Fitting a nanobody to an archaeal RelE/StbE toxin

How can one protein loop cover greasy side chains while accommodating the charged ones around them? That is the problem posed by this site on an archaeal type II mRNA interferase toxin of the RelE/StbE family, where helices and strands place hydrophobic residues among lysines and glutamates. Every structure and outcome here comes from a model's prediction, not from an experiment.

Target sequence: MKYKIKTTKPFEKDFKNSNKNIREIAINKIEKLRNNPHSFKRLHGSLKGKYSLRVGEYRIVYAIDDDKKEVILYCLSHRKKVYERV

Starting nanobody: DVQLVESGGGLVNPGGSLRLSCAASGRTFSIYTMGWFRQAPGKEREFVVAINRDGRTKDAVSLEGRFTISRDNAKNTVYLQINSLRPEDTAVYYCASSNLGTVRGAPYGIFFDYWGQGTLVTVSS

Modelled complex:
Amino acid sequence: MKYKIKTTKPFEKDFKNSNKNIREIAINKIEKLRNNPHSFKRLHGSLKGKYSLRVGEYRIVYAIDDDKKEVILYCLSHRKKVYERV
Amino acid sequence: DVQLVESGGGLVNPGGSLRLSCAASGRTFSIYTMGWFRQAPGKEREFVVAINRDGRTKDAVSLEGRFTISRDNAKNTVYLQINSLRPEDTAVYYCASSNLGTVRGAPYGIFFDYWGQGTLVTVSS
Repeated sequence: MKYKIKTTKPFEKDFKNSNKNIREIAINKIEKLRNNPHSFKRLHGSLKGKYSLRVGEYRIVYAIDDDKKEVILYCLSHRKKVYERV
Repeated sequence: DVQLVESGGGLVNPGGSLRLSCAASGRTFSIYTMGWFRQAPGKEREFVVAINRDGRTKDAVSLEGRFTISRDNAKNTVYLQINSLRPEDTAVYYCASSNLGTVRGAPYGIFFDYWGQGTLVTVSS
């Protein structure tokens, strides 16, 4: 059973404002979260419990709800600003 | 919690028109973005058109405006009007729903949580 992808308003805004190349890369990478969301980088500190998915110079910060089989996308942020957004 | 049932498919002549319906049940229909996708035999599923809760729409540029979406929130129904039908429009048409707030994410089926079973449209001479 694949995970469902859920968005948030901050993620939708970031996605809308990103360029076409970043959006296309992000979609391809998000497809990987449907099958294996636990395989990517775990975040620490203020973002403990969340994960990071690399999209060029950007990162998708997400969380996993294993009980509901959902991946929740929080933002699509430049790598240097991840801890400032979430 | 949302069930979607498409109807209105069938055999039509080239140049004709067809109106598909998608009845939604479950949670309040008016808060969802609704979309139509299609899949031709042997091809990948593709985006057709979507409408958000505010009535804003987005359609696939390659379809040249021949596909129009509308919604009737009182009947929990979304419609797809297909004009100037061509043989390449032959496909199974799927209705889908999403919690997306804007239509800019709508071309990407990965953001749609609930899908109908599909209705077949066949265009022949």

Numbering runs sequentially along each chain, without an antibody scheme. All mutations fall in the binder's CDR3 loop. Each design is built on and compared with the current lead, initially the starting nanobody.

What impact do aspartate in place of Arg104 and histidine in place of Asp113 have on binding strength? Prediction: it increases, and this design becomes the current lead. Arg104 holds a positive charge near the target's Lys16, whereas aspartate rests against that lysine without the repulsion. His113 gives up a salt bridge to the target's Lys6, but lies against Lys4 and Lys6 and hydrogen-bonds to the Ile5 backbone. The binder's Thr102 also gains a hydrogen bond to the target's Glu12. Neither mutation can be credited alone.

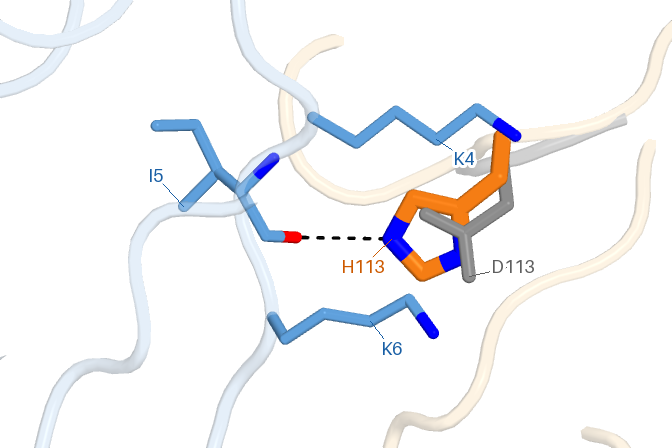
Histidine in place of Asp113 beside Lys4, Ile5 and Lys6, with the old side chain gray, the new one orange and target residues blue. The close-ups each come from a single predicted structure, whose polar contacts are dashed; a bond that most other predictions lack is treated as absent in the text.

Would you expect valine in place of Leu100, with phenylalanine in place of Tyr108, to help engage the target? Prediction: no, they should greatly hinder engagement. Leu100 sits against the target's Thr7 and Glu12, and Tyr108 against Phe15 and Ile27. With one shortened and the other missing its hydroxyl, no reliable pose emerges. Either change could be responsible.

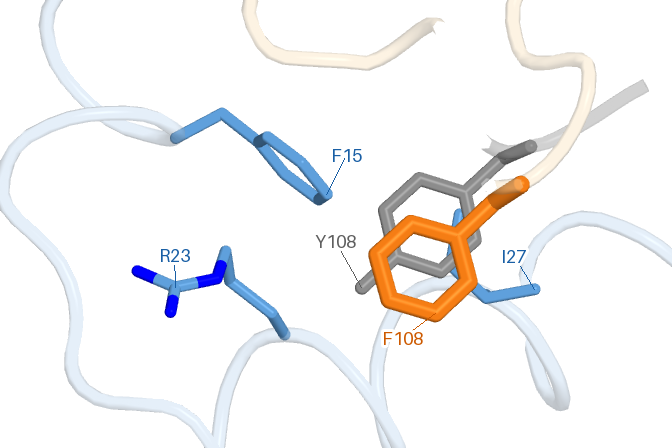
Phenylalanine in place of Tyr108, overlaid on the lead's pose near the target's Phe15, Arg23 and Ile27.

How would you characterise the effect of isoleucine in place of Leu100? Prediction: very unfavourable. The lead's contacts with the target's Thr7 and Glu12 give way to an uncertain placement. Isoleucine matches leucine in size but, like valine, branches next to the backbone, so shape probably matters here.

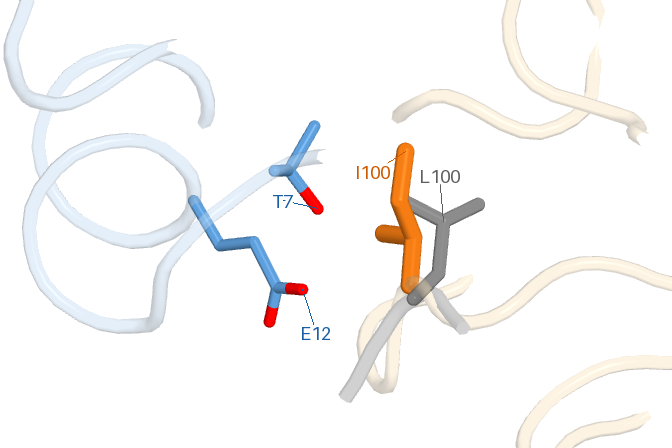
Isoleucine in place of Leu100 beside the target's Thr7 and Glu12.

In what direction, if any, would asparagine in place of Gly101 move binding? Prediction: sharply downward. Gly101 hydrogen-bonds through its backbone to the target's Glu12, while the variant has no dependable pose. A side chain may crowd this approach or disfavour a bend that glycine allows.

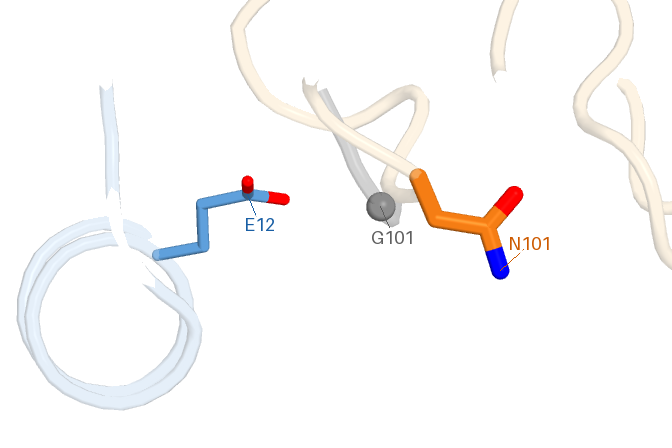
Asparagine in place of Gly101, overlaid on the lead's pose near the target's Glu12.

Does serine in place of Ile110 enhance binding? Prediction: no, it greatly reduces binding. Ile110 nestles against the target's Ile5, Ile30, Glu31 and Arg34, and with serine the model cannot place the binder confidently. A small polar group probably covers the two isoleucines poorly.

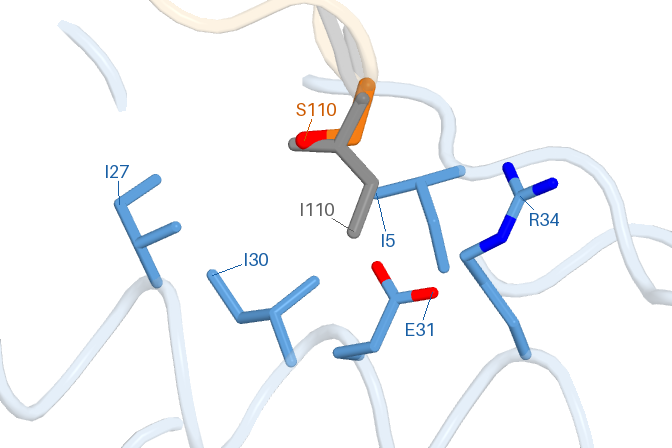
Serine in place of Ile110, overlaid on the lead's pose near the target's Ile5, Ile30, Glu31 and Arg34.

What impact do isoleucine in place of Tyr108 and asparagine in place of Ile110 have on binding strength? Prediction: it falls steeply. The ring against the target's Phe15 and Ile27 goes, along with the hydrocarbon against Ile5 and Ile30, and the pose becomes unreliable. This design cannot separate the two losses.

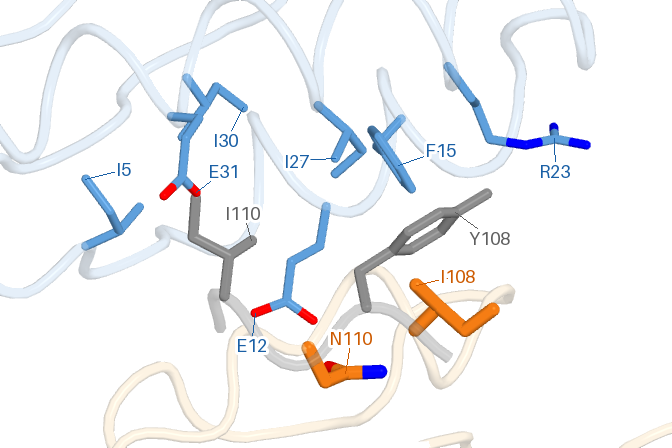
Isoleucine in place of Tyr108 and asparagine in place of Ile110, overlaid on the lead's pose near the target's Phe15, Ile27 and Ile30.

Would you expect asparagine in place of Ile110, on its own, to help? Prediction: no, it should hinder engagement severely. This mutation alone leaves the docking uncertain. Asparagine is nearer isoleucine's size than serine is, which suggests that polarity is the trouble beside the target's Ile5 and Ile30.

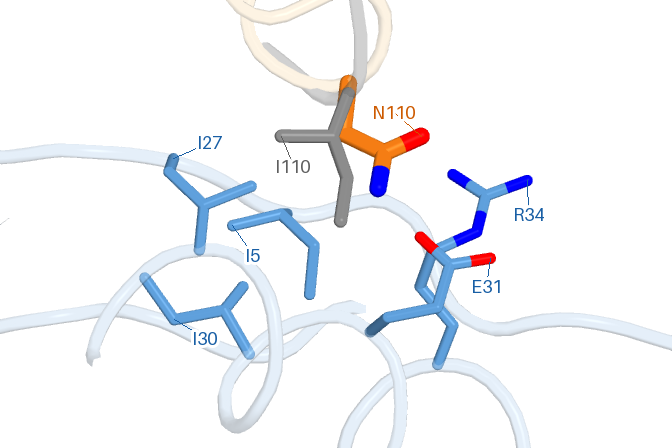
Asparagine in place of Ile110, overlaid on the lead's pose near the target's Ile5, Ile30, Glu31 and Arg34.

How would you characterise the effect of serine in place of Tyr108? Prediction: binding suffers badly. Serine keeps a hydroxyl but drops the ring that covers the target's Phe15 and Ile27, and no convincing pose remains. That broad surface appears to matter.

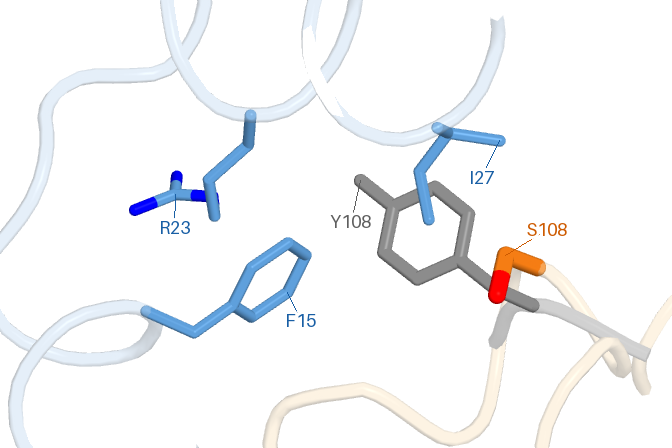
Serine in place of Tyr108, overlaid on the lead's pose near the target's Phe15, Arg23 and Ile27.

Which way, if any, would lysine in place of Thr102 move binding? Prediction: far downward. Thr102 hydrogen-bonds to the target's Glu12 through both backbone and side chain. Lysine offers a complementary charge, yet yields no trustworthy pose, perhaps because it is too long for this close approach.

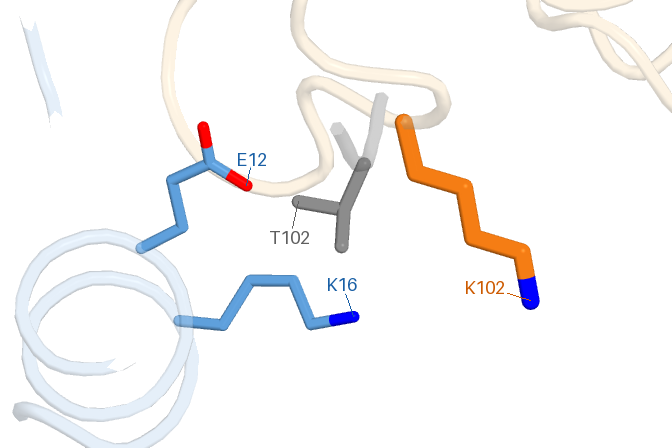
Lysine in place of Thr102 near the target's Glu12 and Lys16.

Does aspartate in place of Thr102 enhance binding? Prediction: no, it reduces binding greatly. A carboxylate replaces the hydroxyl that bonds to the target's negatively charged Glu12, and the placement is again uncertain. Since both charges fare badly, a compact neutral residue seems preferable.

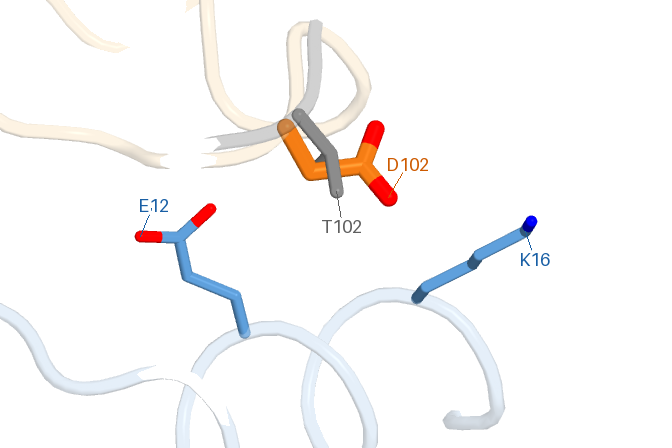
Aspartate in place of Thr102, overlaid on the lead's pose near the target's Glu12 and Lys16.

What impact does proline in place of Gly101 have on binding strength? Prediction: a large decrease. Proline stiffens the loop and lacks the backbone NH that glycine can offer the target's Glu12. As with asparagine, no settled pose appears, suggesting a need for glycine's smallness or flexibility.

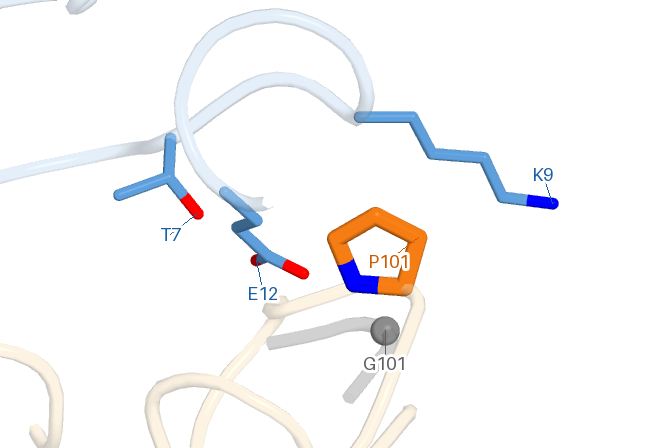
Proline in place of Gly101 near the target's Thr7, Lys9 and Glu12.

Would you expect valine in place of Ile110 to help engage the target? Prediction: yes, it should help, and this design becomes the current lead. Valine no longer reaches the target's Ile5 but keeps Ile30, Glu31 and Arg34. Unlike serine and asparagine, it stays hydrophobic. It may fit more comfortably, though the contacts alone do not explain the gain.

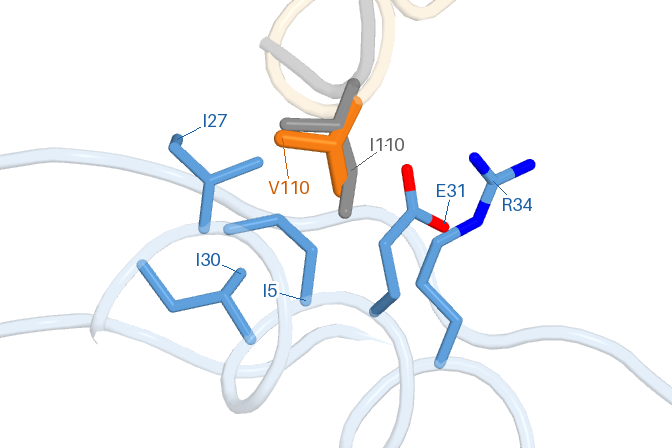
Valine in place of Ile110 among the target's Ile5, Ile30, Glu31 and Arg34.

How would you characterise the effect of leucine in place of Gly105? Prediction: favourable, and the mutation joins the current lead. Glycine only grazes the target's Phe15, whereas leucine lies against Glu12, Phe15 and Lys16, probably filling vacant space along the helix. The binder's Asp104 now forms a salt bridge with Lys16, and Thr102 trades its side-chain hydrogen bond to Glu12 for packing.

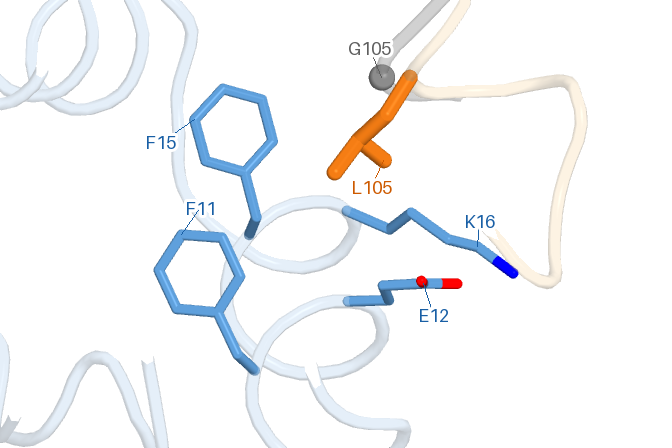
Leucine in place of Gly105 beside the target's Phe11, Glu12, Phe15 and Lys16.

In what direction, if any, would isoleucine in place of Leu105 move binding? Prediction: steeply downward. Residue 105 leaves the target's Glu12, Phe15 and Lys16 and meets Ile5 instead. Branching beside the backbone may suit this part of the loop less well than either leucine or glycine.

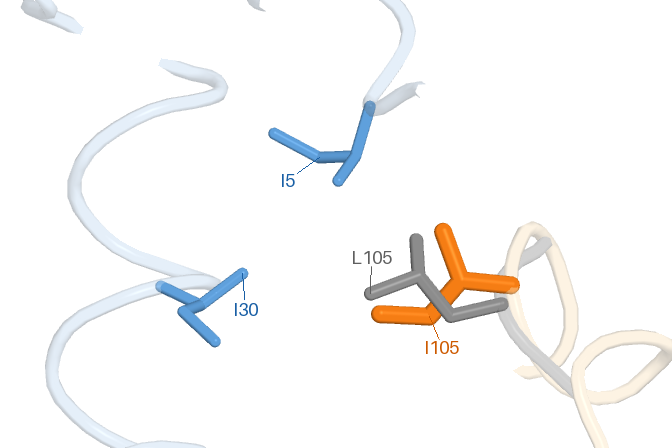
Isoleucine in place of Leu105 near the target's Ile5 and Ile30, with the lead overlaid on the new pose.

Does lysine in place of Asn99 enhance binding? Prediction: no, it greatly reduces binding. Asn99 rests on the target's Lys6 and hydrogen-bonds to the Thr7 backbone. With lysine, the binder adopts a different pose in which residue 99 touches Glu24. Losing the bond and bringing positive charge toward Lys6 may both contribute.

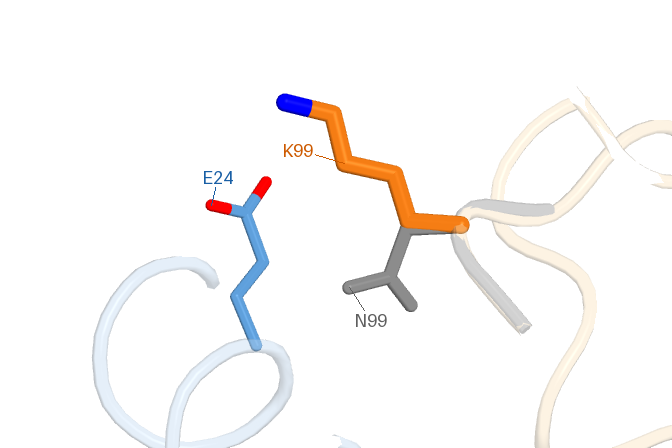
Lysine in place of Asn99 near the target's Glu24, with the lead overlaid on the new pose.

What impact does tryptophan in place of Leu105 have on binding strength? Prediction: it drops sharply. Tryptophan keeps the target's Phe15 and Lys16 and reaches Arg23, and the binder's Tyr108 gains a hydrogen bond to Glu24. However, residues 100, 102 and 105 all stop packing against Glu12, and Leu100 also leaves Thr7. The bulky ring seems to lever the loop away.

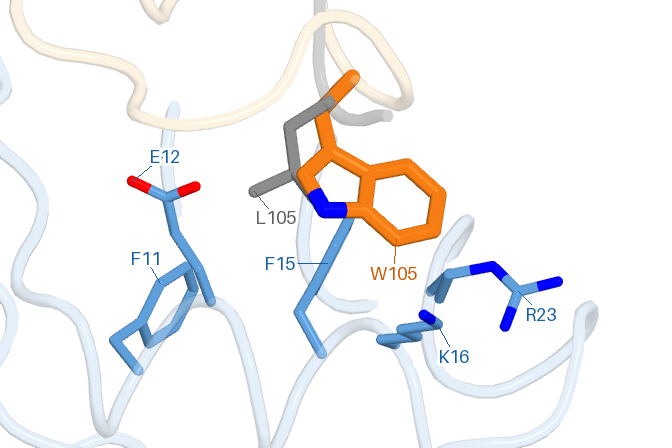
Tryptophan in place of Leu105 near the target's Glu12, Phe15, Lys16 and Arg23.

Would you expect valine in place of Asn99 to help? Prediction: no, it should hinder engagement. Valine still touches the target's Lys6 but cannot make the side-chain hydrogen bond to Thr7. The binder's Leu100 and Thr102 each lose a contact with Glu12, and His113 loses Lys6. Asparagine's bond, missing with lysine too, probably steadies the loop.

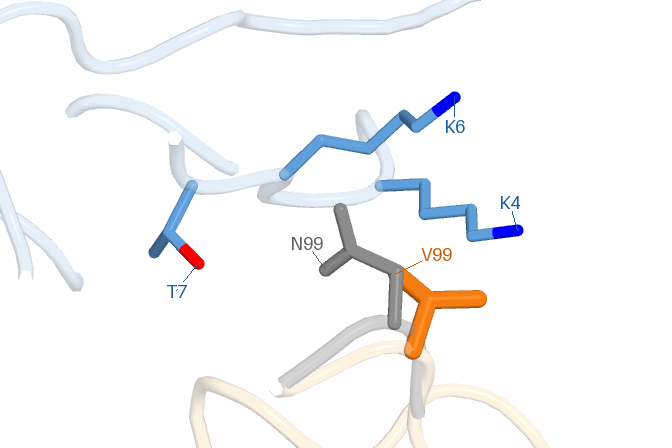
Valine in place of Asn99 beside the target's Lys4, Lys6 and Thr7.

How would you characterise the effect of leucine in place of Val110 with aspartate in place of His113? Prediction: unfavourable. Leucine adds the target's Ile5 and Ile27 but loses Arg34. Aspartate restores the salt bridge to Lys6 but gives up the hydrogen bond to the Ile5 backbone. Either exchange could account for the decline.

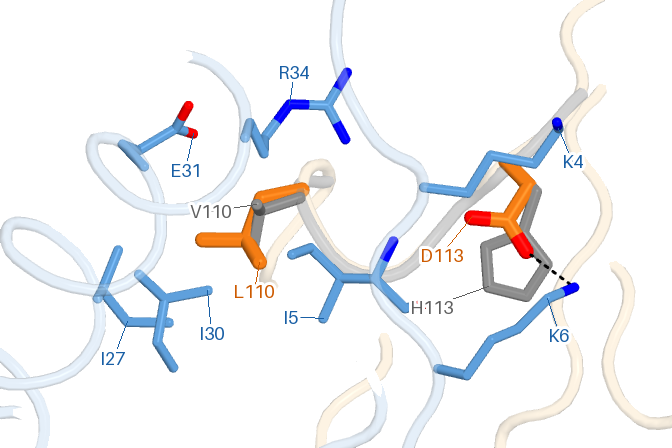
Leucine in place of Val110 and aspartate in place of His113 near the target's Ile5, Lys6, Ile27, Ile30 and Arg34.

The best design overall carries Asp104, Leu105, Val110 and His113. It is predicted to bind far better than the starting nanobody, with a confidently modelled interface.

Final nanobody: DVQLVESGGGLVNPGGSLRLSCAASGRTFSIYTMGWFRQAPGKEREFVVAINRDGRTKDAVSLEGRFTISRDNAKNTVYLQINSLRPEDTAVYYCASSNLGTVDLAPYGVFFHYWGQGTLVTVSS

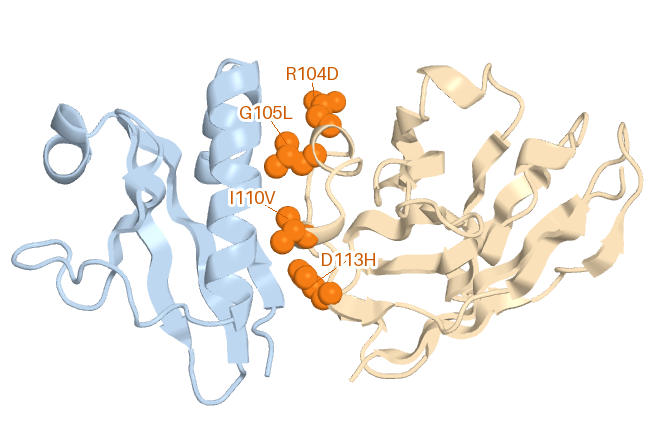
The final complex, with the target pale blue, the binder pale orange and the side chains that differ from the start as orange spheres.

What does this target want from a binder? The predictions favour a hydrophobic core of well-fitted side chains: Leu105 against the target's Phe15, the Tyr108 ring over Phe15 and Ile27, and compact Val110 against Ile30. The binder's Phe111, never varied, covers the target's Ile5, Thr7, Phe11, Ile27 and Ile30.

Around that core, they favour Asn99 for its bond to the target's Thr7 backbone, and Leu100, Gly101 and Thr102 for a close approach to Glu12. Asp104 opposite the target's Lys16 and His113 along its Lys4 to Lys6 strand are supported as a pair. The changes to avoid are lysine or valine at 99, isoleucine at 100 or 105, asparagine or proline at 101, charge at 102, tryptophan at 105, loss of the ring at 108 and polar residues at 110.